The target is the condensin-2 complex subunit H2 C-terminal domain-containing protein from Araneoidea.

Target sequence: MPGLLKNSEREPFEVHVYGNRIIKYFTDNNKNMISFAEFCEGKEHWETCRYFFACLHLAASDKVGISTIKKADGTDVLLLTLLSKD

Starting minibinder: SEEKEFGKEAKKLVKEIFEEKKSKNSDKKKIKKYIDKFLDFLKKNAKVFNKILGEGGLEFIKEIFEKILN

Folding the sequences together gives this model.
């Protein structure tokens, strides 16, 4: 059954909060490059969509780079690169 | 990645949206035009986009843009 949580049961969406979680993931794990799928592992669909939007917002602010690479098995991977460390 | 990669174009289009929203006398009609342009880009690149967000992702993104702008 899709869409199990109602909007009223979800945390409020604040794009900077979601964006900061992504940045914290980079810094906590001492990584400069992660896959979006890695970050979103185990998250609900509505959460994944919010984090995707937050990634776009971070990219528009030049804090991350977004690129797509094709793996050897033909799958597409969305790759996030940390651009602003300071 | 390839020169016409999804992420590079997505960044460019989204930057237009947020730069207009950030401007002092931002125009909601212009912001909506930029949002529509970006959503059209996602539709045209559905093969890549759907692998990232799955079914229904476009509608979620549309909802987020509408809520953020209001």
């Amino acid at each position: 059954m899709p869409g199990l949580l109602k909007n009223s049961e979800r945390e409020p969406f604040e794009v900077h909060v979601y964006g900061n979680r992504i940045i914290k993931y980079f810094t906590d794990n001492n990584k400069n490059m992660i896959s979006f799928a890695e970050f979103c592992e185990g998250k609900e669909h509505w959460e994944t969509c919010r984090y995707f939007f937050a990634c776009l917002h971070l990219a528009a602010s030049d804090k991350v780079g977004i690129s797509t690479i094709k793996k050897a098995d033909g799958t597409d991977v969305l790759l996030l690169t940390l651009l602003s460390k300071d | 990645s390839e020169e016409k990669e999804f992420g590079k174009e997505a960044k460019k289009l989204v930057k237009e949206i947020f730069e207009e929203k950030k401007s002092k006398n931002s125009d909601k009609k212009k912001i909506k035009k930029y949002i529509d342009k970006f959503l059209d880009f996602l539709k045209k690149n559905a093969k890549v986009f759907n692998k990232i967000l799955g079914e229904g992702g476009l509608e979620f993104i549309k909802e987020i843009f509408e809520k953020i702008l209001n």

Every structure and effect on binding here is a computed prediction, presumably a reasonable guess, but never measured.

## Candidate 1: positions 6 and 38

In the F6→T/F38→Y variant, the binder's predicted hold is far weaker than that of the starting design, our first reference. Binder F6 only grazes target T68, while F38, on helix 2, rests against target L56. Tyrosine's hydroxyl may sit poorly beside that leucine, but the variant has no reliable placement, and neither substitution can be singled out.

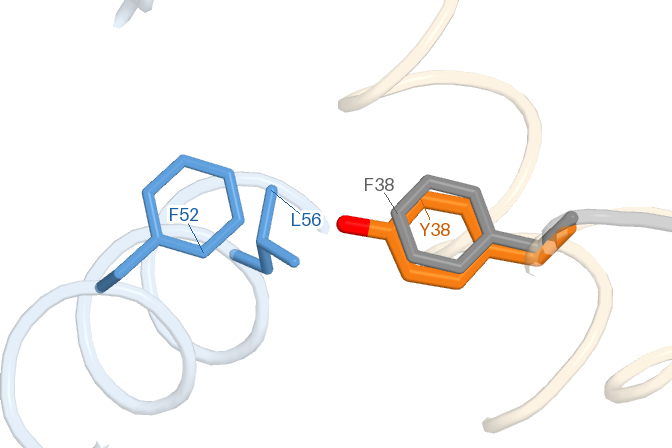
F38→Y laid onto the earlier pose near target F52 and L56, with the old side chain gray, the new one orange and target residues blue. Only one of the repeated predictions is pictured each time, with dashes for its possible hydrogen bonds; the text counts only contacts that most of the models share.

## Candidate 2: positions 18 and 65

After F18→H/F65→Y, the binder is expected to show a large loss in affinity. In the reference, both phenylalanines meet target F53, and F18 also reaches target H57 and A60. The variant cannot be placed with confidence. Both replacements are aromatic but more polar, which suggests that this patch prefers purely hydrophobic rings.

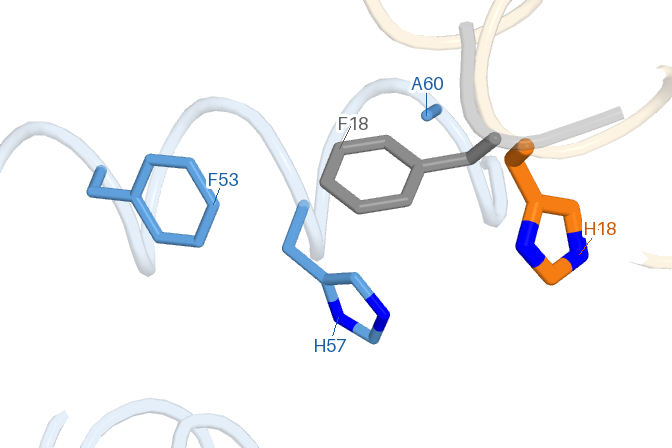
F18→H laid onto the earlier pose, with target F53, H57 and A60.

## Candidate 3: positions 11 and 52

It would seem that K11→F/I52→M leaves predicted affinity lower. Binder position 11 gives up target A59 and a salt bridge to D62, landing instead on target F52 and L78. Those residues, with target F36, previously met binder I52, whose replacement moves to target W46, C49 and R50. The binder is repositioned, and its new contacts apparently fail to repay the old ones.

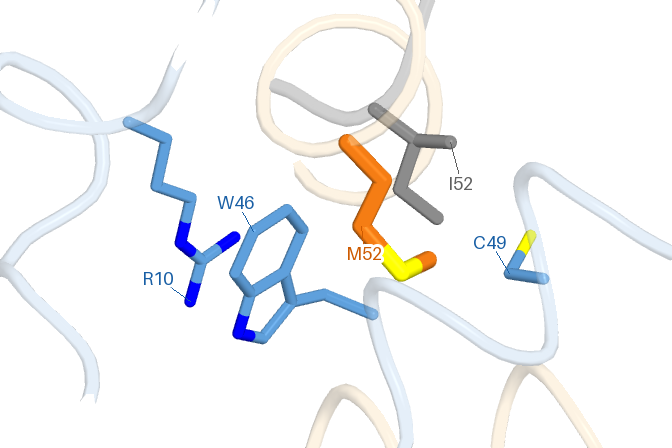
I52→M near target R10, W46 and C49, with the old binder laid onto the new pose.

## Candidate 4: positions 14 and 57

Computed scoring of V14→R/G57→Q places it far below the reference. Binder V14 makes hydrophobic contact with target L56, while binder G57 just brushes target H45 and C49. No dependable complex emerges, perhaps because long, polar side chains are hard to fit where small ones sat.

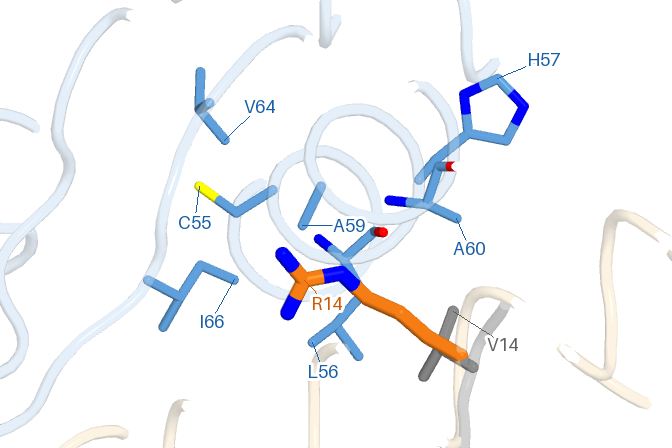
V14→R laid onto the earlier pose, near target L56, H57, A59 and A60.

## Candidate 5: positions 15 and 54

With K15→H/G54→Q, the modelled hold loosens sharply. Binder K15 lies against target A60 and pairs with D62, while the binder's loop residue G54 skims target H45. A shorter, mostly neutral histidine would likely lose the salt bridge, and glutamine may strain the loop, though the variant's placement is too uncertain to tell.

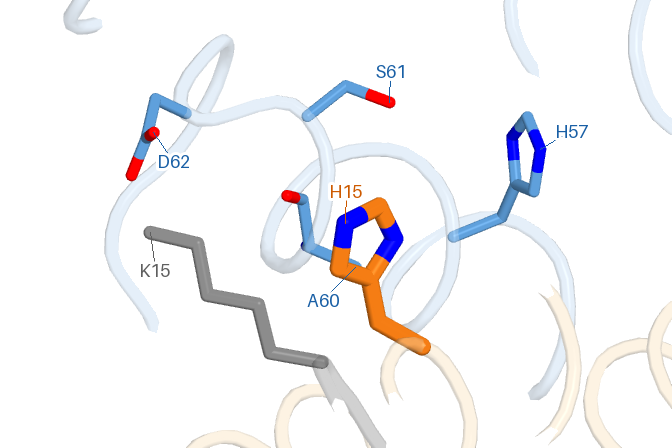
K15→H laid onto the earlier pose, with target H57, A60, S61 and D62.

## Candidate 6: positions 11 and 15

With K11→R/K15→R, affinity is predicted to increase. Both positions keep their salt bridges to target D62. Binder R11 loses the contact with target A59, while R15 trades simple contact with target A60 for a hydrogen bond to its backbone. Arginine keeps lysine's charge and offers more hydrogen-bond donors, which plausibly suits this site. The pair is carried forward as the new reference.

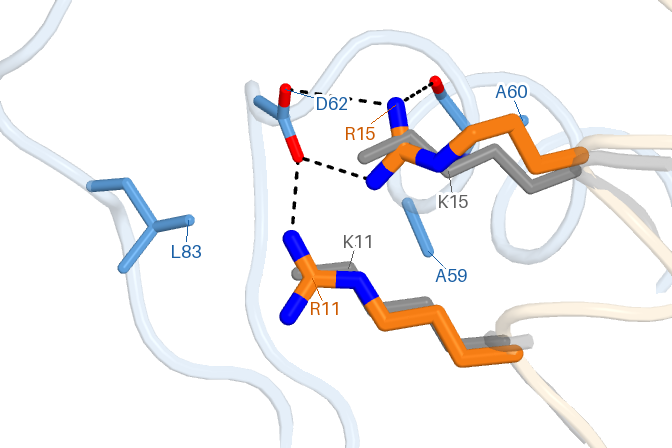
K11→R/K15→R with target A59, A60, D62 and L83.

## Candidate 7: positions 60 and 67

In the F60→D/K67→D variant, the predicted hold is far weaker. Binder F60, on helix 3, covers target W46, C49 and R50. Aspartate keeps C49 and hydrogen-bonds to target H45, but gives up the others as the binder moves. Binder position 67 makes no lasting contact before or after, so losing the ring is the likelier cause.

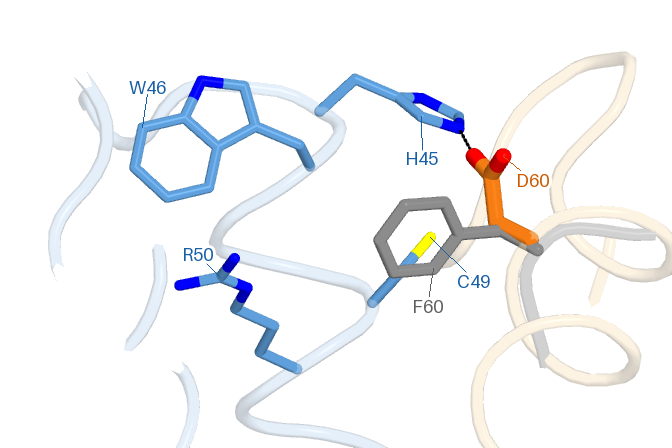
F60→D with target H45, W46, C49 and R50.

## Candidate 8: positions 18 and 54

After F18→N/G54→L, the binder should show a steep loss in computed affinity. A small, polar asparagine is unlikely to replace the ring against target F53, H57 and A60. Leucine also adds bulk to the loop near target H45. With no trustworthy structure for the variant, either could be responsible.

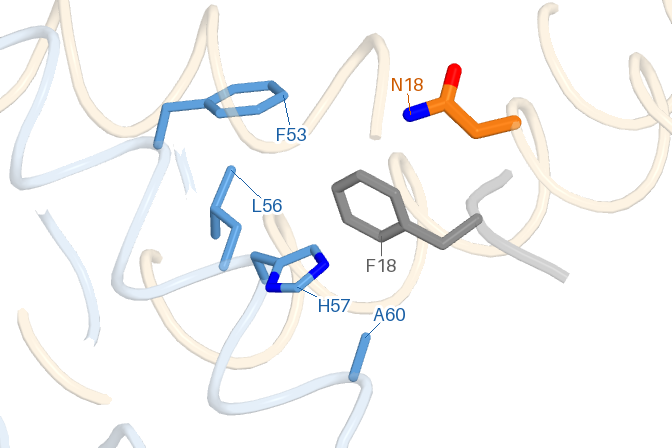
F18→N laid onto the earlier pose, with target F53, L56, H57 and A60.

## Candidate 9: positions 18 and 60

It would seem that F18→R/F60→E leaves predicted affinity far lower. The binder's rings serve separate patches, F18 around target F53 and F60 around target W46. Charged replacements are costly to shield from water, which may explain why the binder finds no convincing position.

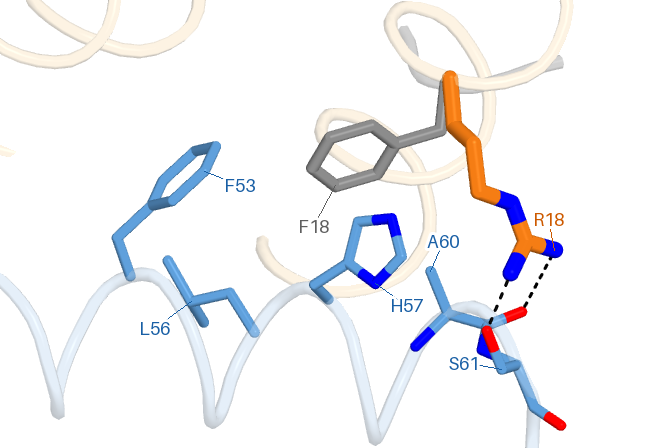
F18→R with target F53, L56, H57, A60 and S61.

## Candidate 10: positions 18 and 60 again

Scoring puts F18→V/F60→E far below the reference in predicted binding. Valine keeps position 18 hydrophobic, but offers target F53, H57 and A60 much less surface. The complex is again uncertain, and with glutamate also replacing the ring beside target W46, valine's own effect stays unclear.

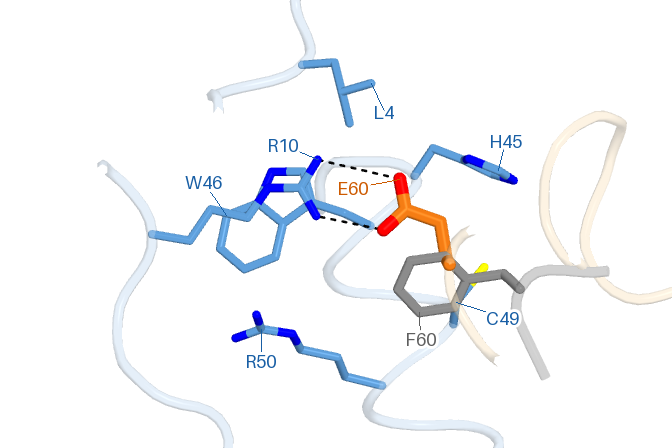
F60→E near target R10, H45, W46, C49 and R50.

## Candidate 11: positions 11 and 18

With R11→A/F18→V, the modelled hold loosens greatly. Binder F60 is intact this time, but alanine cannot form R11's salt bridge to target D62, and valine again shrinks the side chain facing target F53. No reliable arrangement results, possibly because helix 1 loses charged and hydrophobic support together.

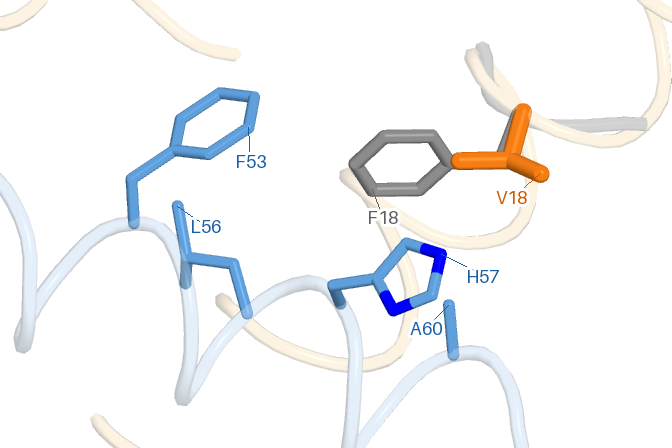
F18→V laid onto the earlier pose, with target F53, L56, H57 and A60.

## Candidate 12: positions 15 and 61

Given R15→K/I61→F, affinity is expected to decrease sharply. Binder K15 touches target A60 but loses arginine's backbone hydrogen bond and the salt bridge to target D62. Binder F61 keeps target C49 and F53 but loses F52, and the binder slides. Lysine reached D62 in the starting design, so the bulkier ring may be what disturbs the fit.

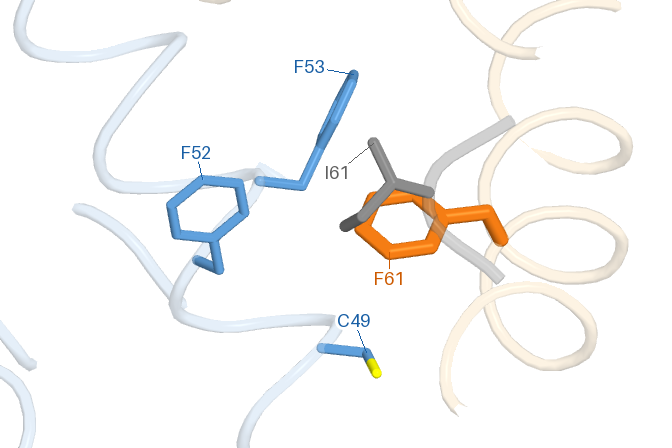
I61→F with target C49, F52 and F53.

## Candidate 13: positions 7 and 67

In the G7→L/K67→D variant, the predicted hold is far stronger. Neither position had a stable contact before. Now binder L7, on helix 1, nestles against target F52, I66 and L78, while D67 touches target F13 and hydrogen-bonds to its backbone. The binder resettles, bringing its A10 onto target L56 as its F65 leaves that residue, and its E3 close to target D76.

Leucine plausibly covers a hydrophobic patch that glycine left bare. K67→D also appeared in candidate 7 without engaging the target, so its role seems to depend on context, and neither substitution is tested alone. Both are carried into the new reference.

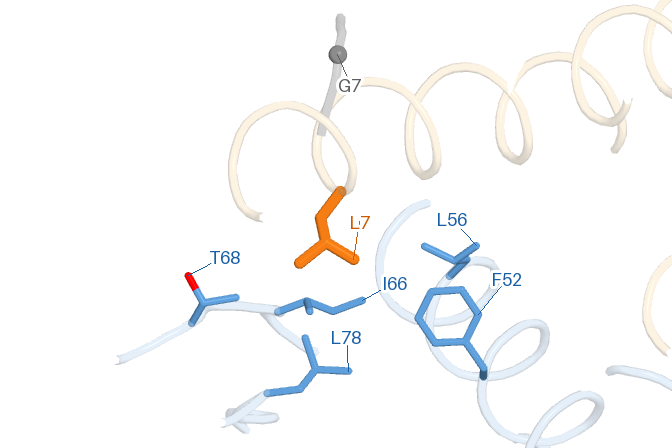
G7→L near target F52, I66 and L78, with the old binder laid onto the new pose.

## Candidate 14: positions 18 and 53

After F18→V/L53→F, the binder is predicted to show a large loss in affinity. Valine keeps target H57 but no longer reaches V15 or F53. The binder's new F53 retains the backbone hydrogen bond to target H45 and swaps target C49 for F36, while binder L7 loses target I66. The shorter reach at 18 is a plausible cause, though the new ring may share the blame.

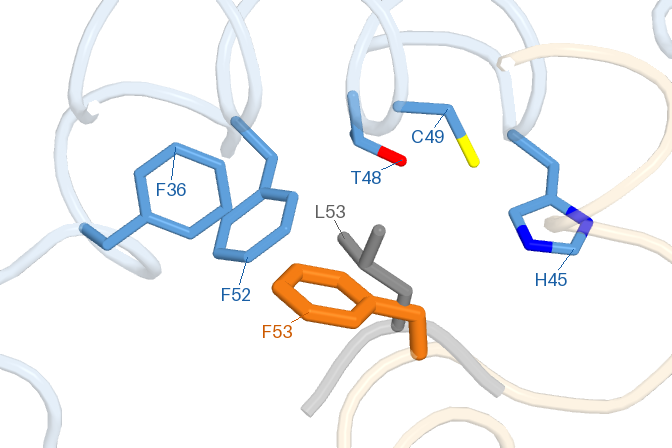
L53→F with target F36, H45, T48, C49 and F52.

## Candidate 15: positions 11 and 64

It would seem that R11→K/I64→V leaves predicted affinity about where it was. Binder K11 rests on target A59 and A60, without arginine's backbone hydrogen bond or its salt bridge to target D62. Binder V64 keeps target F13 and F53 but loses R50. These contacts appear dispensable here, and the reference stays unchanged.

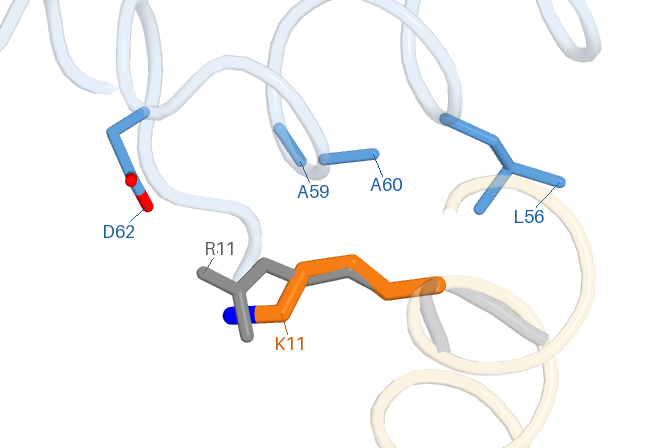
R11→K with target L56, A59, A60 and D62.

## Candidate 16: positions 15 and 53

Computed scoring places R15→Y/L53→W far below the reference. Tyrosine still touches target A60 but forfeits the hydrogen bond there and the salt bridge to target D62. Tryptophan adds target F36 and T48, yet the backbone hydrogen bond to target H45 disappears, and the displaced binder's L7 leaves target F52. Extra bulk seems a poor trade for these interactions.

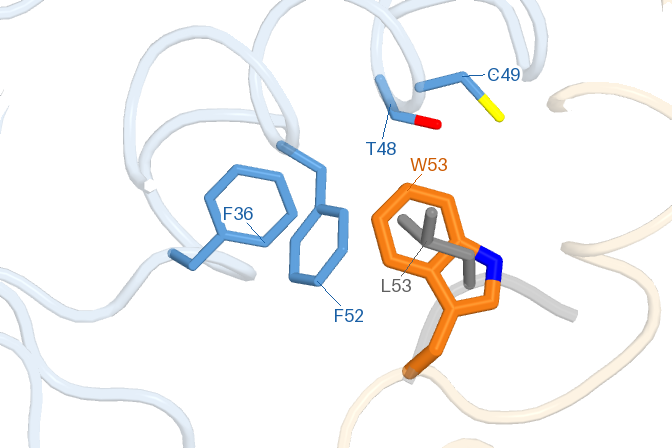
L53→W with target F36, T48, C49 and F52.

## Candidate 17: positions 53 and 54

With L53→F/G54→S, the predicted hold loosens drastically. Binder F53 keeps target C49 and F52 and adds F36, but loses the backbone hydrogen bond to target H45. Serine, like glycine, hardly meets that histidine. Since the bond survived L53→F in candidate 14, serine may be altering the backbone where helix 2 ends.

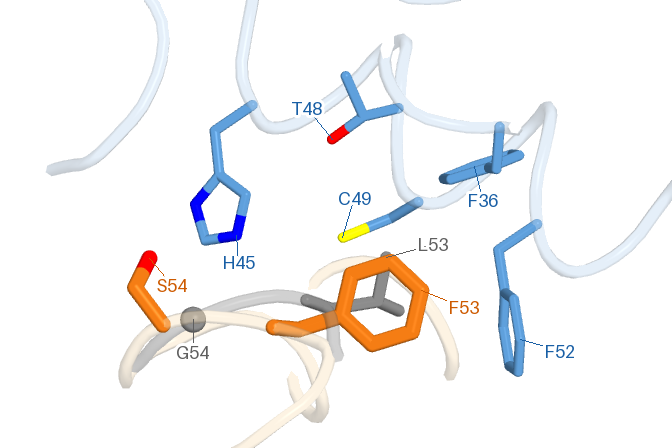
L53→F/G54→S with target F36, H45, T48, C49 and F52.

## Candidate 18: positions 3 and 63

In the event of E3→D/E63→D, predicted affinity stays roughly put. Binder D3 now touches target T68 but remains near the like-charged target D76. Binder D63 preserves the contact with target N7 and the salt bridge to R10. Unchanged charges probably explain the tie, despite a new salt bridge from binder K51 to target D76. The reference is kept.

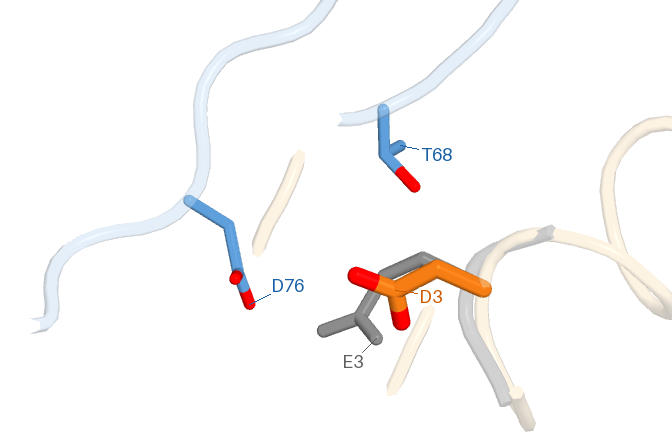
E3→D with target T68 and D76.

## What this target wants

The best design is candidate 13, which carries G7→L/K11→R/K15→R/K67→D and is predicted to bind far better than the start, with a confidently modelled interface.

Final sequence: SEEKEFLKEARKLVREIFEEKKSKNSDKKKIKKYIDKFLDFLKKNAKVFNKILGEGGLEFIKEIFEDILN

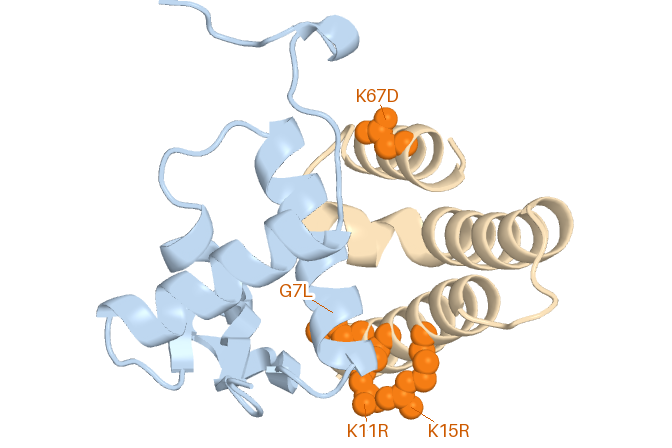
The final complex, with the target pale blue, the binder pale orange and side chains that differ from the start as orange spheres.

The predictions favor a broad hydrophobic face against the target's helical surface from W46 to A60. Binder V14, F18, F38, I64, F65 and I68 surround target F53, binder I52 and L53 cover target F52, and binder F60 and I61 meet target C49. Leucine at binder position 7 extends this face to target I66 and L78.

Around that face, they favor matching polar groups: arginines at binder 11 and 15 for target D62 and the nearby backbone, an acid at 63 for target R10, and aspartate at 67 for the backbone of target F13. Conservative substitutions at binder 3, 11, 63 and 64 appear tolerated.

They disfavor smaller or more polar replacements for binder F18 and F60, aromatic bulk at 53 and 61, and replacing the loop glycine at 54. All substitutions came in pairs, so these lessons are firmest where the pattern repeats, as it does at F18.